User: The target is a winged helix DNA-binding protein from Roseibium sp., possibly just one domain of it, and the binder is a 75-residue minibinder.

Target sequence: MKSGDRSDLAAAILIDKLLNDAYVDRAPGHISRLQWSILRCLSRATPEEKTPTWIARFVGLTLAPVTRALESLSRRGLITRKKSLADGRQTTVSLTESGKQILDRDPLGSLAALISKLPDDKKSQFKQILQLISIQGMLDG

Starting design: QDDENLSFMEELERNIKKVKKKLKAVKNEPDDDPPGPPGGPGGKPSPRKRRKLRKLRRKLSKLKRMRQIIRWFSR

Predicted starting complex, target first:
């Protein structure tokens, strides 16, 4: 294995570790990574986006795991689910007050704080590189 | 901030259009493999064509999801 290839893999491993560390230290420790994604989605969702179908699309999963995550969040009092009276017979999902407040402890906040400490030039370059890699990853396959 | 997001959104939109155009072109390609079984819903594309369409649809879905995330963040 050549050092260049190992260095690229090492960079990918560091990215994985940074994300894992953020979520491992999360408080409260019972909220899963998927559940955090749902809570974030709801924090800025328009009324049309407050359905299990829209949430599943936003987080990039099928409906079944999202429905299970919503059930768990509801049992914990972090969201409510209410059947829509409109034509769609859709379930509307909303944050409770507890759900809104727990987002103050979003584990991605710690990673965002690390990014914020970068010098302005490095911060801008980092964001541009992330965008580039993201598009390339979406086009590969 | 606004320049970076606008540039990224423009790049996403360009790629969405490109993949949509390619998807349409592939749907219209002649199919040199046999179609799916008779009596199915409409004539089905060949296995090779179905795989190609599936890959393009997956790319489009990823691009549209990222566009949705950027729009969500920009509110």
């Amino acid at each position: 294995m050549k050092s260049g290839d190992r260095s690229d893999l090492a960079a990918a491993i560091l990215i994985d570790k940074l994300l894992n560390d953020a979520y491992v230290d999360r408080a409260p420790g019972h909220i899963s990574r998927l559940q955090w994604s749902i809570l974030r989605c709801l924090s800025r969702a328009t009324p049309e986006e407050k359905t299990p179908t829209w949430i599943a699309r936003f987080v990039g999963l099928t409906l079944a795991p999202v429905t299970r995550a919503l059930e768990s969040l509801s049992r914990r009092g972090l969201i409510t689910r209410k059947k829509s009276l409109a034509d769609g017979r859709q379930t509307t999902v909303s944050l409770t007050e507890s759900g809104k407040q727990i987002l103050d402890r979003d584990p991605l906040g710690s990673l965002a704080a690390l990014i914020s400490k970068l010098p302005d030039d490095k911060k801008s370059q980092f964001k541009q590189i992330l965008q580039l890699i993201s598009i390339q990853g979406m086009l590969d396959g | 901030q606004d320049d970076e997001n606008l540039s990224f959104m423009e790049e996403l939109e360009r790629n969405i259009k490109k993949v949509k155009k390619k998807l349409k072109a592939v749907k219209n390609e002649p199919d040199d493999d046999p179609p799916g079984p008779p009596g199915g819903p409409g004539g089905k594309p060949s296995p090779r064509k179905r795989r190609k369409l599936r890959k393009l649809r997956r790319k489009l879905s990823k691009l549209k999801r990222m566009r949705q995330i950027i729009r969500w963040f920009s509110r």

How does the binder sit?

Model: All structures and outcomes here are computed predictions, not measurements. The binder uses two helices. On the first, Glu4 hydrogen-bonds to the target's Ser124, while Phe8 and Leu12 rest against its Ile135. On the second, Lys59, Lys62, Leu63 and Met66 gather around the target's Met138 and Leu139. Further along, the binder's Gln68, Ile69 and Trp72 cover the target's Phe58, and its terminal Arg75 forms a salt bridge with the target's Glu49.

This design is the baseline, and each trial is compared with the best design so far.

User: What does F8W+K62L do?

Model: It is expected to be a much weaker binder. In the baseline, Phe8 lies against the target's Gln131 and Ile135, and Lys62 against its Met138. With a bulkier ring at one site and no charge at the other, the binder has no reliable predicted placement. Neither swap can be blamed separately.

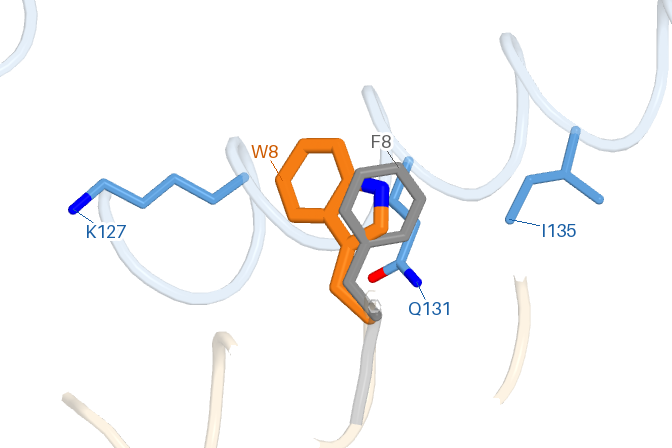
Close-up of F8W near the target's Lys127, Gln131 and Ile135, with the old side chain gray, the new one orange and target residues blue. In every panel, a dashed line is a polar contact in that particular model; the description keeps to bonds found in a majority of the models.

User: And N15Q?

Model: Predicted binding is about the same. Asn15, on the first helix, only grazes the target's Ile135 and Leu139. Glutamine is one carbon longer and settles against Leu139, but the contact brings no clear benefit, so the swap is not kept.

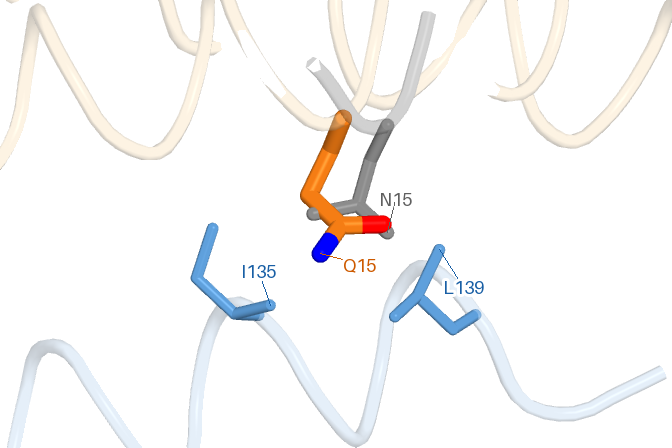
Close-up of N15Q with the target's Ile135 and Leu139.

User: How does R65F+R75K fare?

Model: A far weaker binder is expected. The binder's Arg65 hydrogen-bonds to the target backbone at Phe58 and Val59, while Arg75 bonds to the backbone of the target's Arg44 and pairs with Glu49. After the swaps, no dependable pose emerges. Phenylalanine's side chain cannot donate those hydrogen bonds, and lysine offers fewer bonding directions than arginine, so either could contribute.

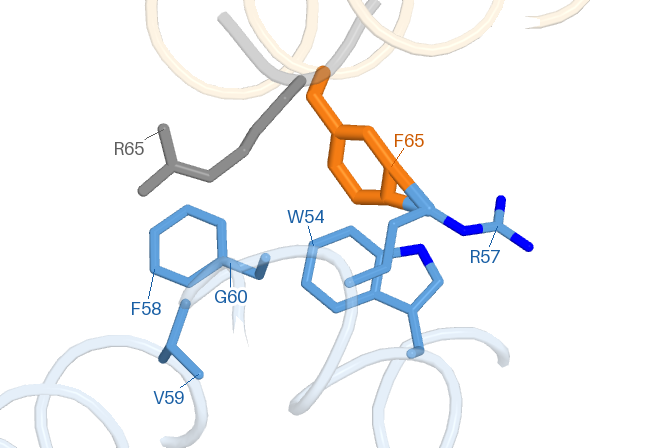
Close-up of R65F with the target's Trp54, Arg57, Phe58, Val59 and Gly60.

User: What about K44T?

Model: No real change in binding is expected. The binder's position 44 is in a loop, and neither lysine nor threonine makes lasting contact with the target. Lys44 stays.

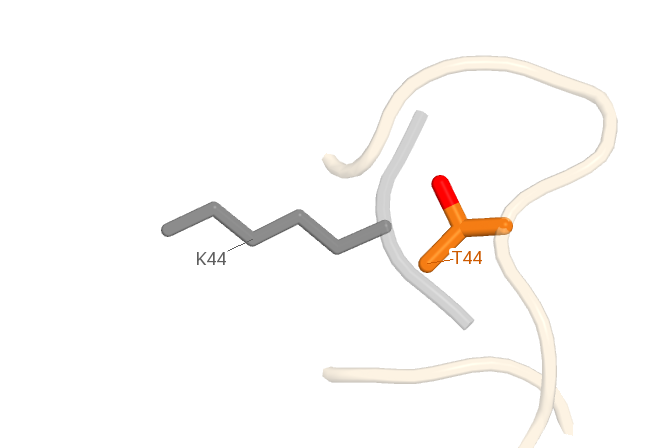
Close-up of K44T, with no target residue near enough to be drawn.

User: What happens with K62L+M66R?

Model: The pair is expected to make a much weaker binder. Both original side chains lean on the target's Met138, and the variant's placement is uncertain. Arginine puts a charge beside that nonpolar residue, which may be unfavorable. However, K62L also appears in the first trial, so it remains a suspect too.

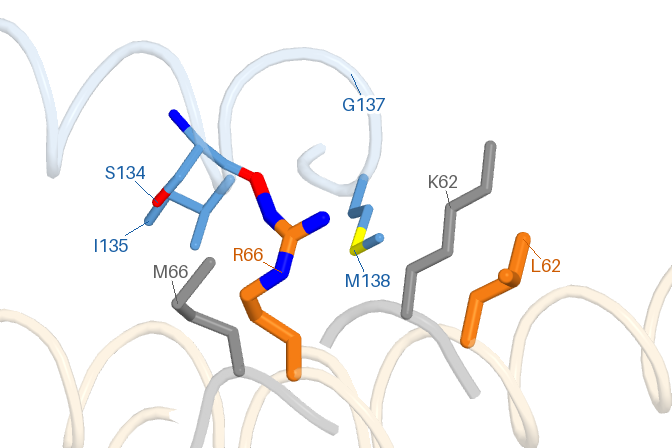
Close-up of M66R and K62L with the target's Ser134, Ile135, Gly137 and Met138.

User: What does K59Q give?

Model: It is expected to be a stronger binder and becomes the baseline. Lys59 hydrogen-bonds to the backbone of the target's Leu139 and touches both that residue and Gly141. Glutamine keeps the bond and the Leu139 contact but leaves Gly141. A neutral donor may sit more comfortably in this lysine- and arginine-rich helix, though the contacts alone do not explain the gain.

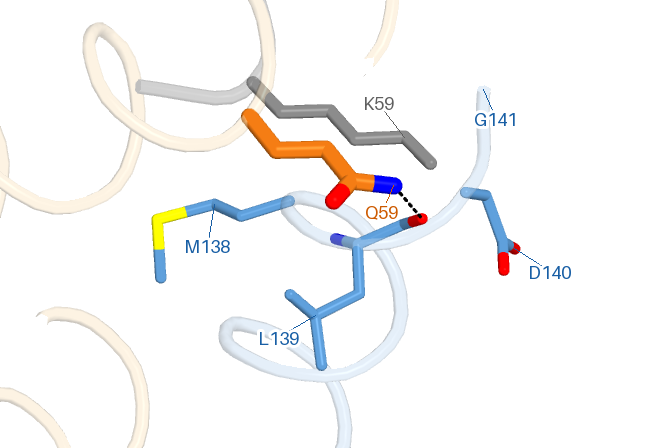
Close-up of K59Q with the target's Met138, Leu139, Asp140 and Gly141.

User: How about K55E+M66S?

Model: This one is expected to be a weaker binder. Lys55 rests on the target's Gly141, a contact that glutamate gives up. Ser66 still touches the target's Met138, but offers less nonpolar surface than methionine. The charge reversal, the smaller side chain or both could be responsible.

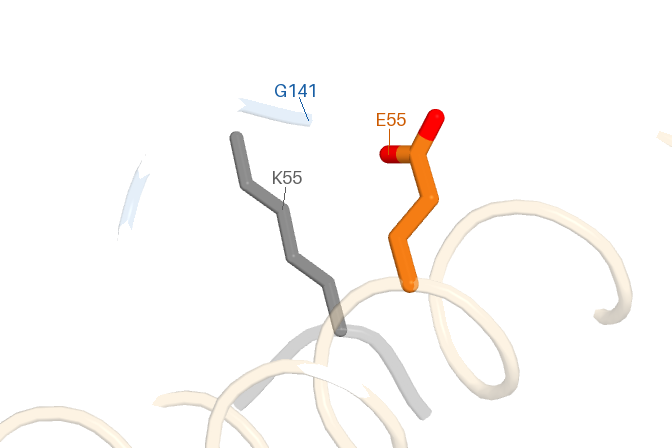
Close-up of K55E with the target's Gly141.

User: And L12A?

Model: Expect a much weaker binder. Leu12 sits against the target's Ile135, and trimming it to a methyl group leaves no trustworthy pose. Since this is a lone swap, it suggests that leucine's nonpolar bulk matters, whether for covering Ile135 or for supporting the binder's own fold.

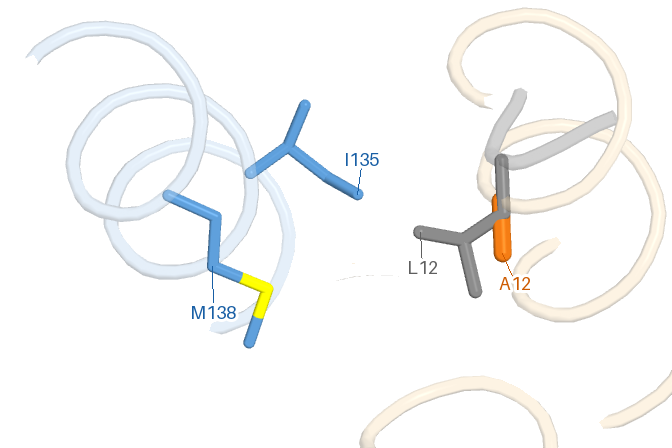
Close-up of L12A with the target's Ile135 and Met138.

User: What comes of E11F+F73H?

Model: The result is expected to be a far weaker binder. In the baseline, Glu11 lies along the target's Ile135 and Phe73 just brushes its Arg44. The variant has no well-defined placement. Phenylalanine might crowd the first site, or the more polar histidine might suit the second poorly, but the trial cannot separate them.

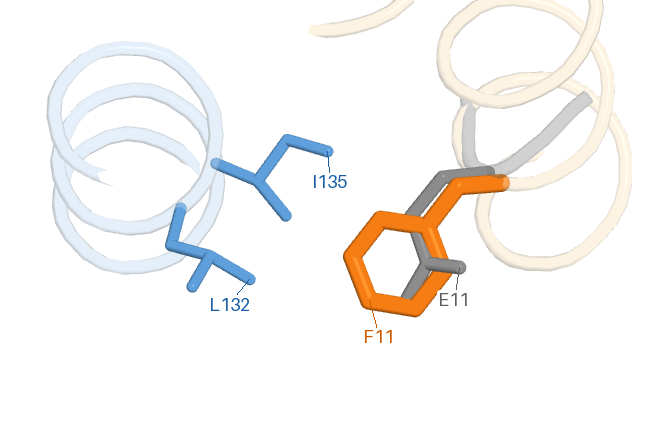
Close-up of E11F with the target's Leu132 and Ile135.

User: What about F8L?

Model: This swap alone is expected to give a much weaker binder. Phe8 spreads its flat ring over the target's Gln131 and Ile135, and with leucine the prediction finds no convincing pose. Being hydrophobic is apparently not enough here, and size and shape probably matter as well.

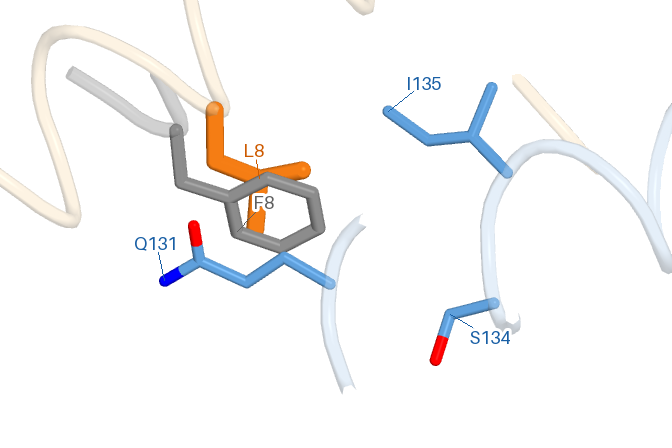
Close-up of F8L with the target's Gln131, Ser134 and Ile135.

User: And I69L?

Model: Binding is expected to stay roughly level. Isoleucine and leucine both rest on the target's Phe58, so this nonpolar contact seems to tolerate different branching. The baseline keeps Ile69.

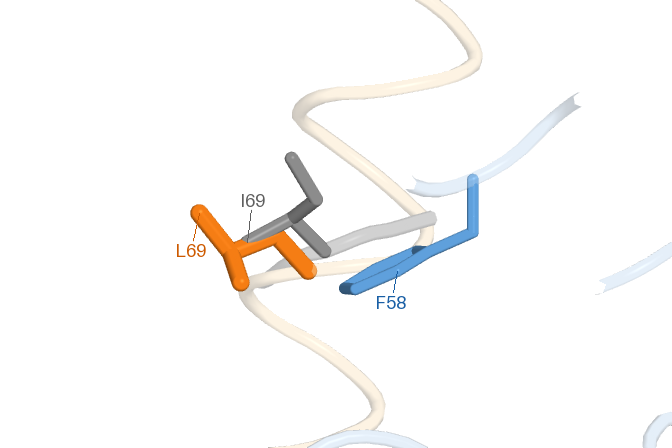
Close-up of I69L with the target's Phe58.

User: How does E4D+F8M turn out?

Model: It is expected to be a much weaker binder. Glu4 hydrogen-bonds to the target's Ser124 and both touches and forms a salt bridge with its Lys127. The shorter aspartate keeps the salt bridge and bonds through its backbone to the target's Gln131, but loses Ser124. Met8 meets the same target residues as phenylalanine, Gln131 and Ile135, though a flexible chain may cover them less well. Either swap could carry the cost.

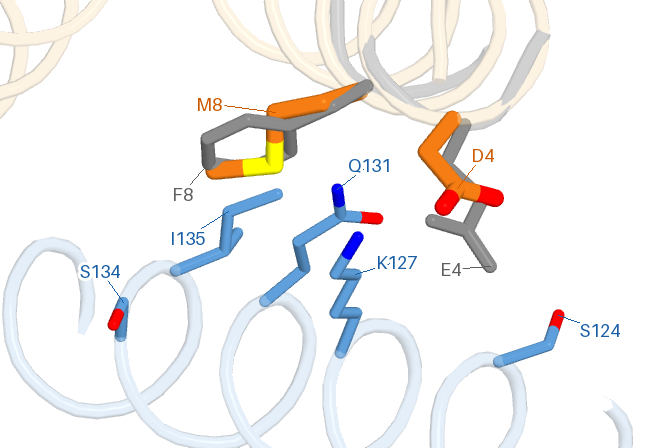
Close-up of E4D and F8M with the target's Ser124, Lys127, Gln131, Ser134 and Ile135.

User: What does F8T+Q68K do?

Model: Again, a far weaker binder is expected. Small, polar threonine replaces the ring lying on the target's Gln131 and Ile135, while lysine replaces a glutamine that now only skims its Glu49. No reliable pose remains. Losing Phe8 could be enough, judging by F8L, but Q68K may contribute.

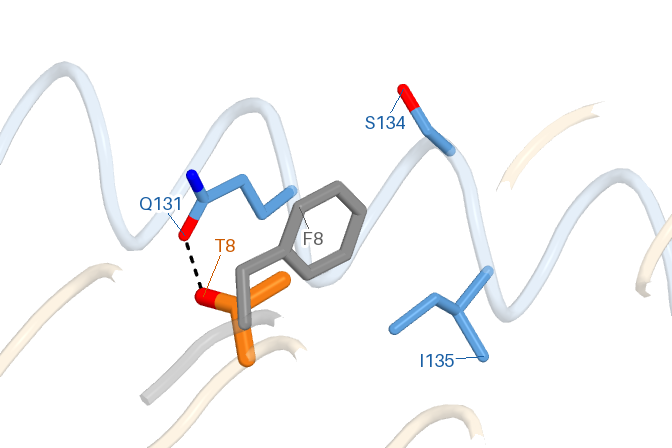
Close-up of F8T with the target's Gln131, Ser134 and Ile135.

User: What about N15Q+F73Y?

Model: Together they are expected to make a stronger binder, and both join the baseline. Gln15 rests on the target's Ile135, which asparagine only grazes. Tyr73 adds a hydroxyl but, like phenylalanine, hardly meets the target's Arg44. Elsewhere, the binder's Arg65 gains contact with the target's Val59. N15Q alone makes little difference on the starting design, which points toward tyrosine or the combination, though F73Y is not tested by itself.

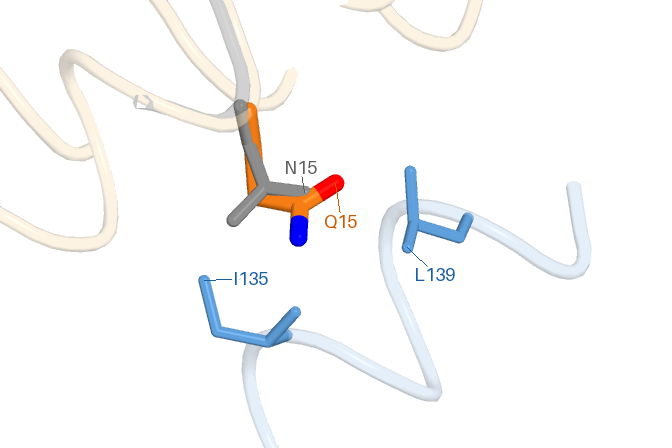
Close-up of N15Q with the target's Ile135 and Leu139.

User: And I69V?

Model: Predicted binding hardly moves. The smaller valine still reaches the target's Phe58. The binder's Arg65 loses its hydrogen bond to the Phe58 backbone and its packing against the target's Val59, with no evident cost. Ile69 stays.

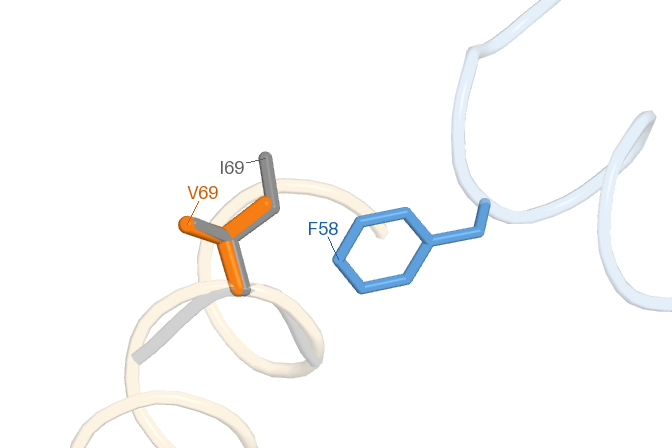
Close-up of I69V with the target's Phe58.

User: How does N5Q+F8W do?

Model: It is expected to be a weaker binder. Position 5 has no steady hold on the target with either side chain. Trp8 still covers the target's Gln131 and Ile135, but the binder's Leu12 loses touch with Ile135. The larger ring may push its neighbor away, although an effect of N5Q cannot be excluded.

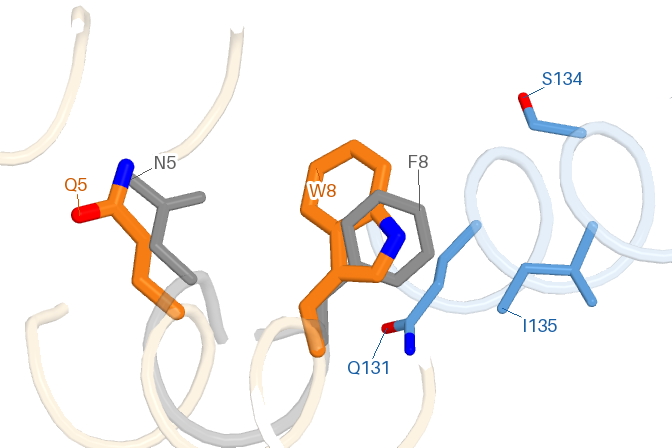
Close-up of F8W and N5Q with the target's Gln131, Ser134 and Ile135.

User: What happens with L12F?

Model: A much weaker binder is expected. Phe12 keeps leucine's contact with the target's Ile135 and also reaches Met138, but the interface shifts. The binder's Phe8 comes off Ile135 and bonds through its backbone to the target's Gln131, which Glu11 now touches too. Farther away, the binder's Trp72 trades the target's Arg40 for Ala45. Taken with L12A, this suggests a site sized for leucine, where extra bulk disturbs neighboring contacts.

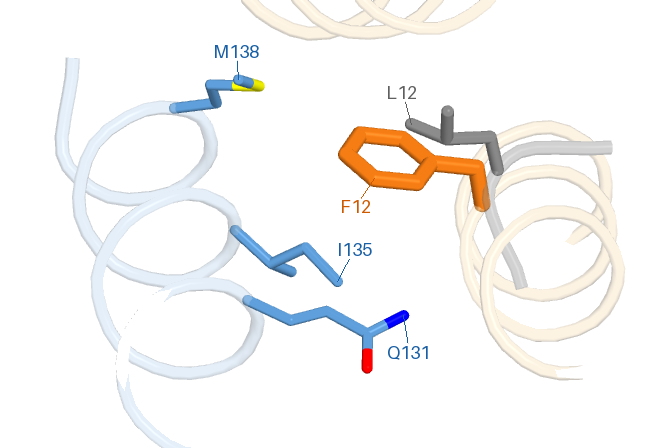
Close-up of L12F with the target's Gln131, Ile135 and Met138.

User: And S7R+W72F?

Model: This is expected to be a stronger binder, so both swaps are kept. Arg7 just brushes the target's Gln128, where serine has no steady contact. Phe72 gives up tryptophan's contact with the target's Arg40 and its hydrogen bond to the Cys41 backbone. It stays against Cys41, Arg44 and Phe58, and adds Ala45, Glu49 and Trp54.

The binder's Tyr73 now takes over that hydrogen bond and rests on the target's Arg40 and Arg44, while its Arg65 slips off the target's Gly60. The smaller ring plausibly lets the two aromatic residues share the site, though S7R may also help.

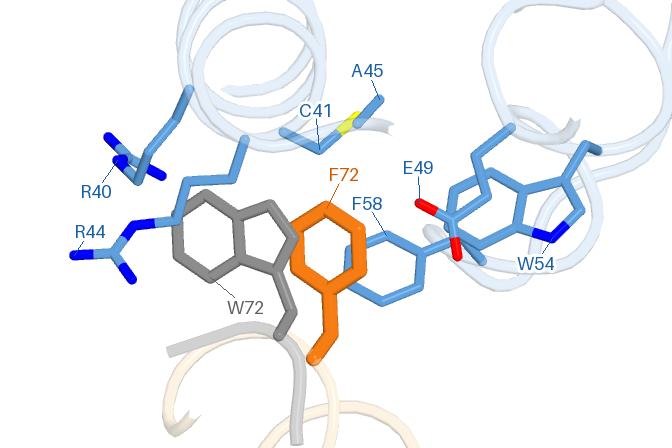
Close-up of W72F with the target's Arg40, Cys41, Arg44, Ala45, Glu49, Trp54 and Phe58.

User: Which design is best overall?

Model: The one carrying S7R+N15Q+K59Q+W72F+F73Y. It is expected to be a much stronger binder than the starting design, and its interface is predicted with confidence.

Final design: QDDENLRFMEELERQIKKVKKKLKAVKNEPDDDPPGPPGGPGGKPSPRKRRKLRKLRRQLSKLKRMRQIIRFYSR

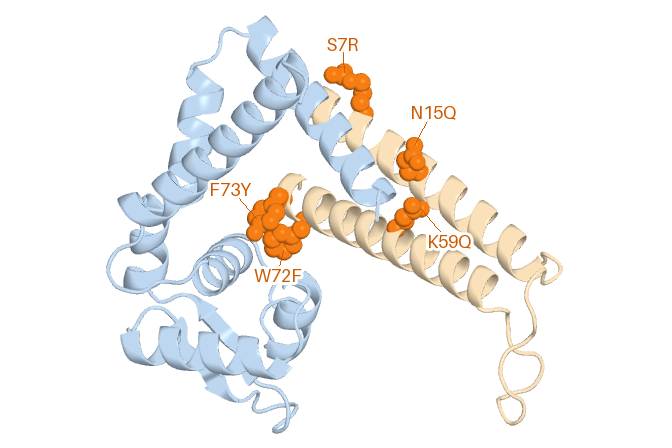
The whole final complex, with the target pale blue, the binder pale orange and the side chains that differ from the start as orange spheres.

User: So what does this target want from a binder?

Model: The predictions favor well-fitted nonpolar contacts in two regions, edged by hydrogen bonds. Along the target's C-terminal helix, they favor Phe8 and Leu12 on Ile135, flanked by Glu11 and Gln15, with Glu4 reaching the target's Ser124 and Lys127. The binder's Lys62, Leu63 and Met66 cover the target's Met138, and neutral Gln59 is preferred to lysine for bonding to the Leu139 backbone.

Around the target's Cys41, Arg44, Trp54 and Phe58, they favor the aromatic pair Phe72 and Tyr73, with tyrosine supplying a hydrogen bond. The binder's position 69 accepts isoleucine, leucine or valine, while its Arg65 and Arg75 provide polar links to the target backbone and Glu49.

The predictions argue most clearly against replacing Phe8 or making position 12 much smaller or larger. They also discourage disturbing the residues around Met138 or the arginines at 65 and 75, though that evidence comes from paired swaps.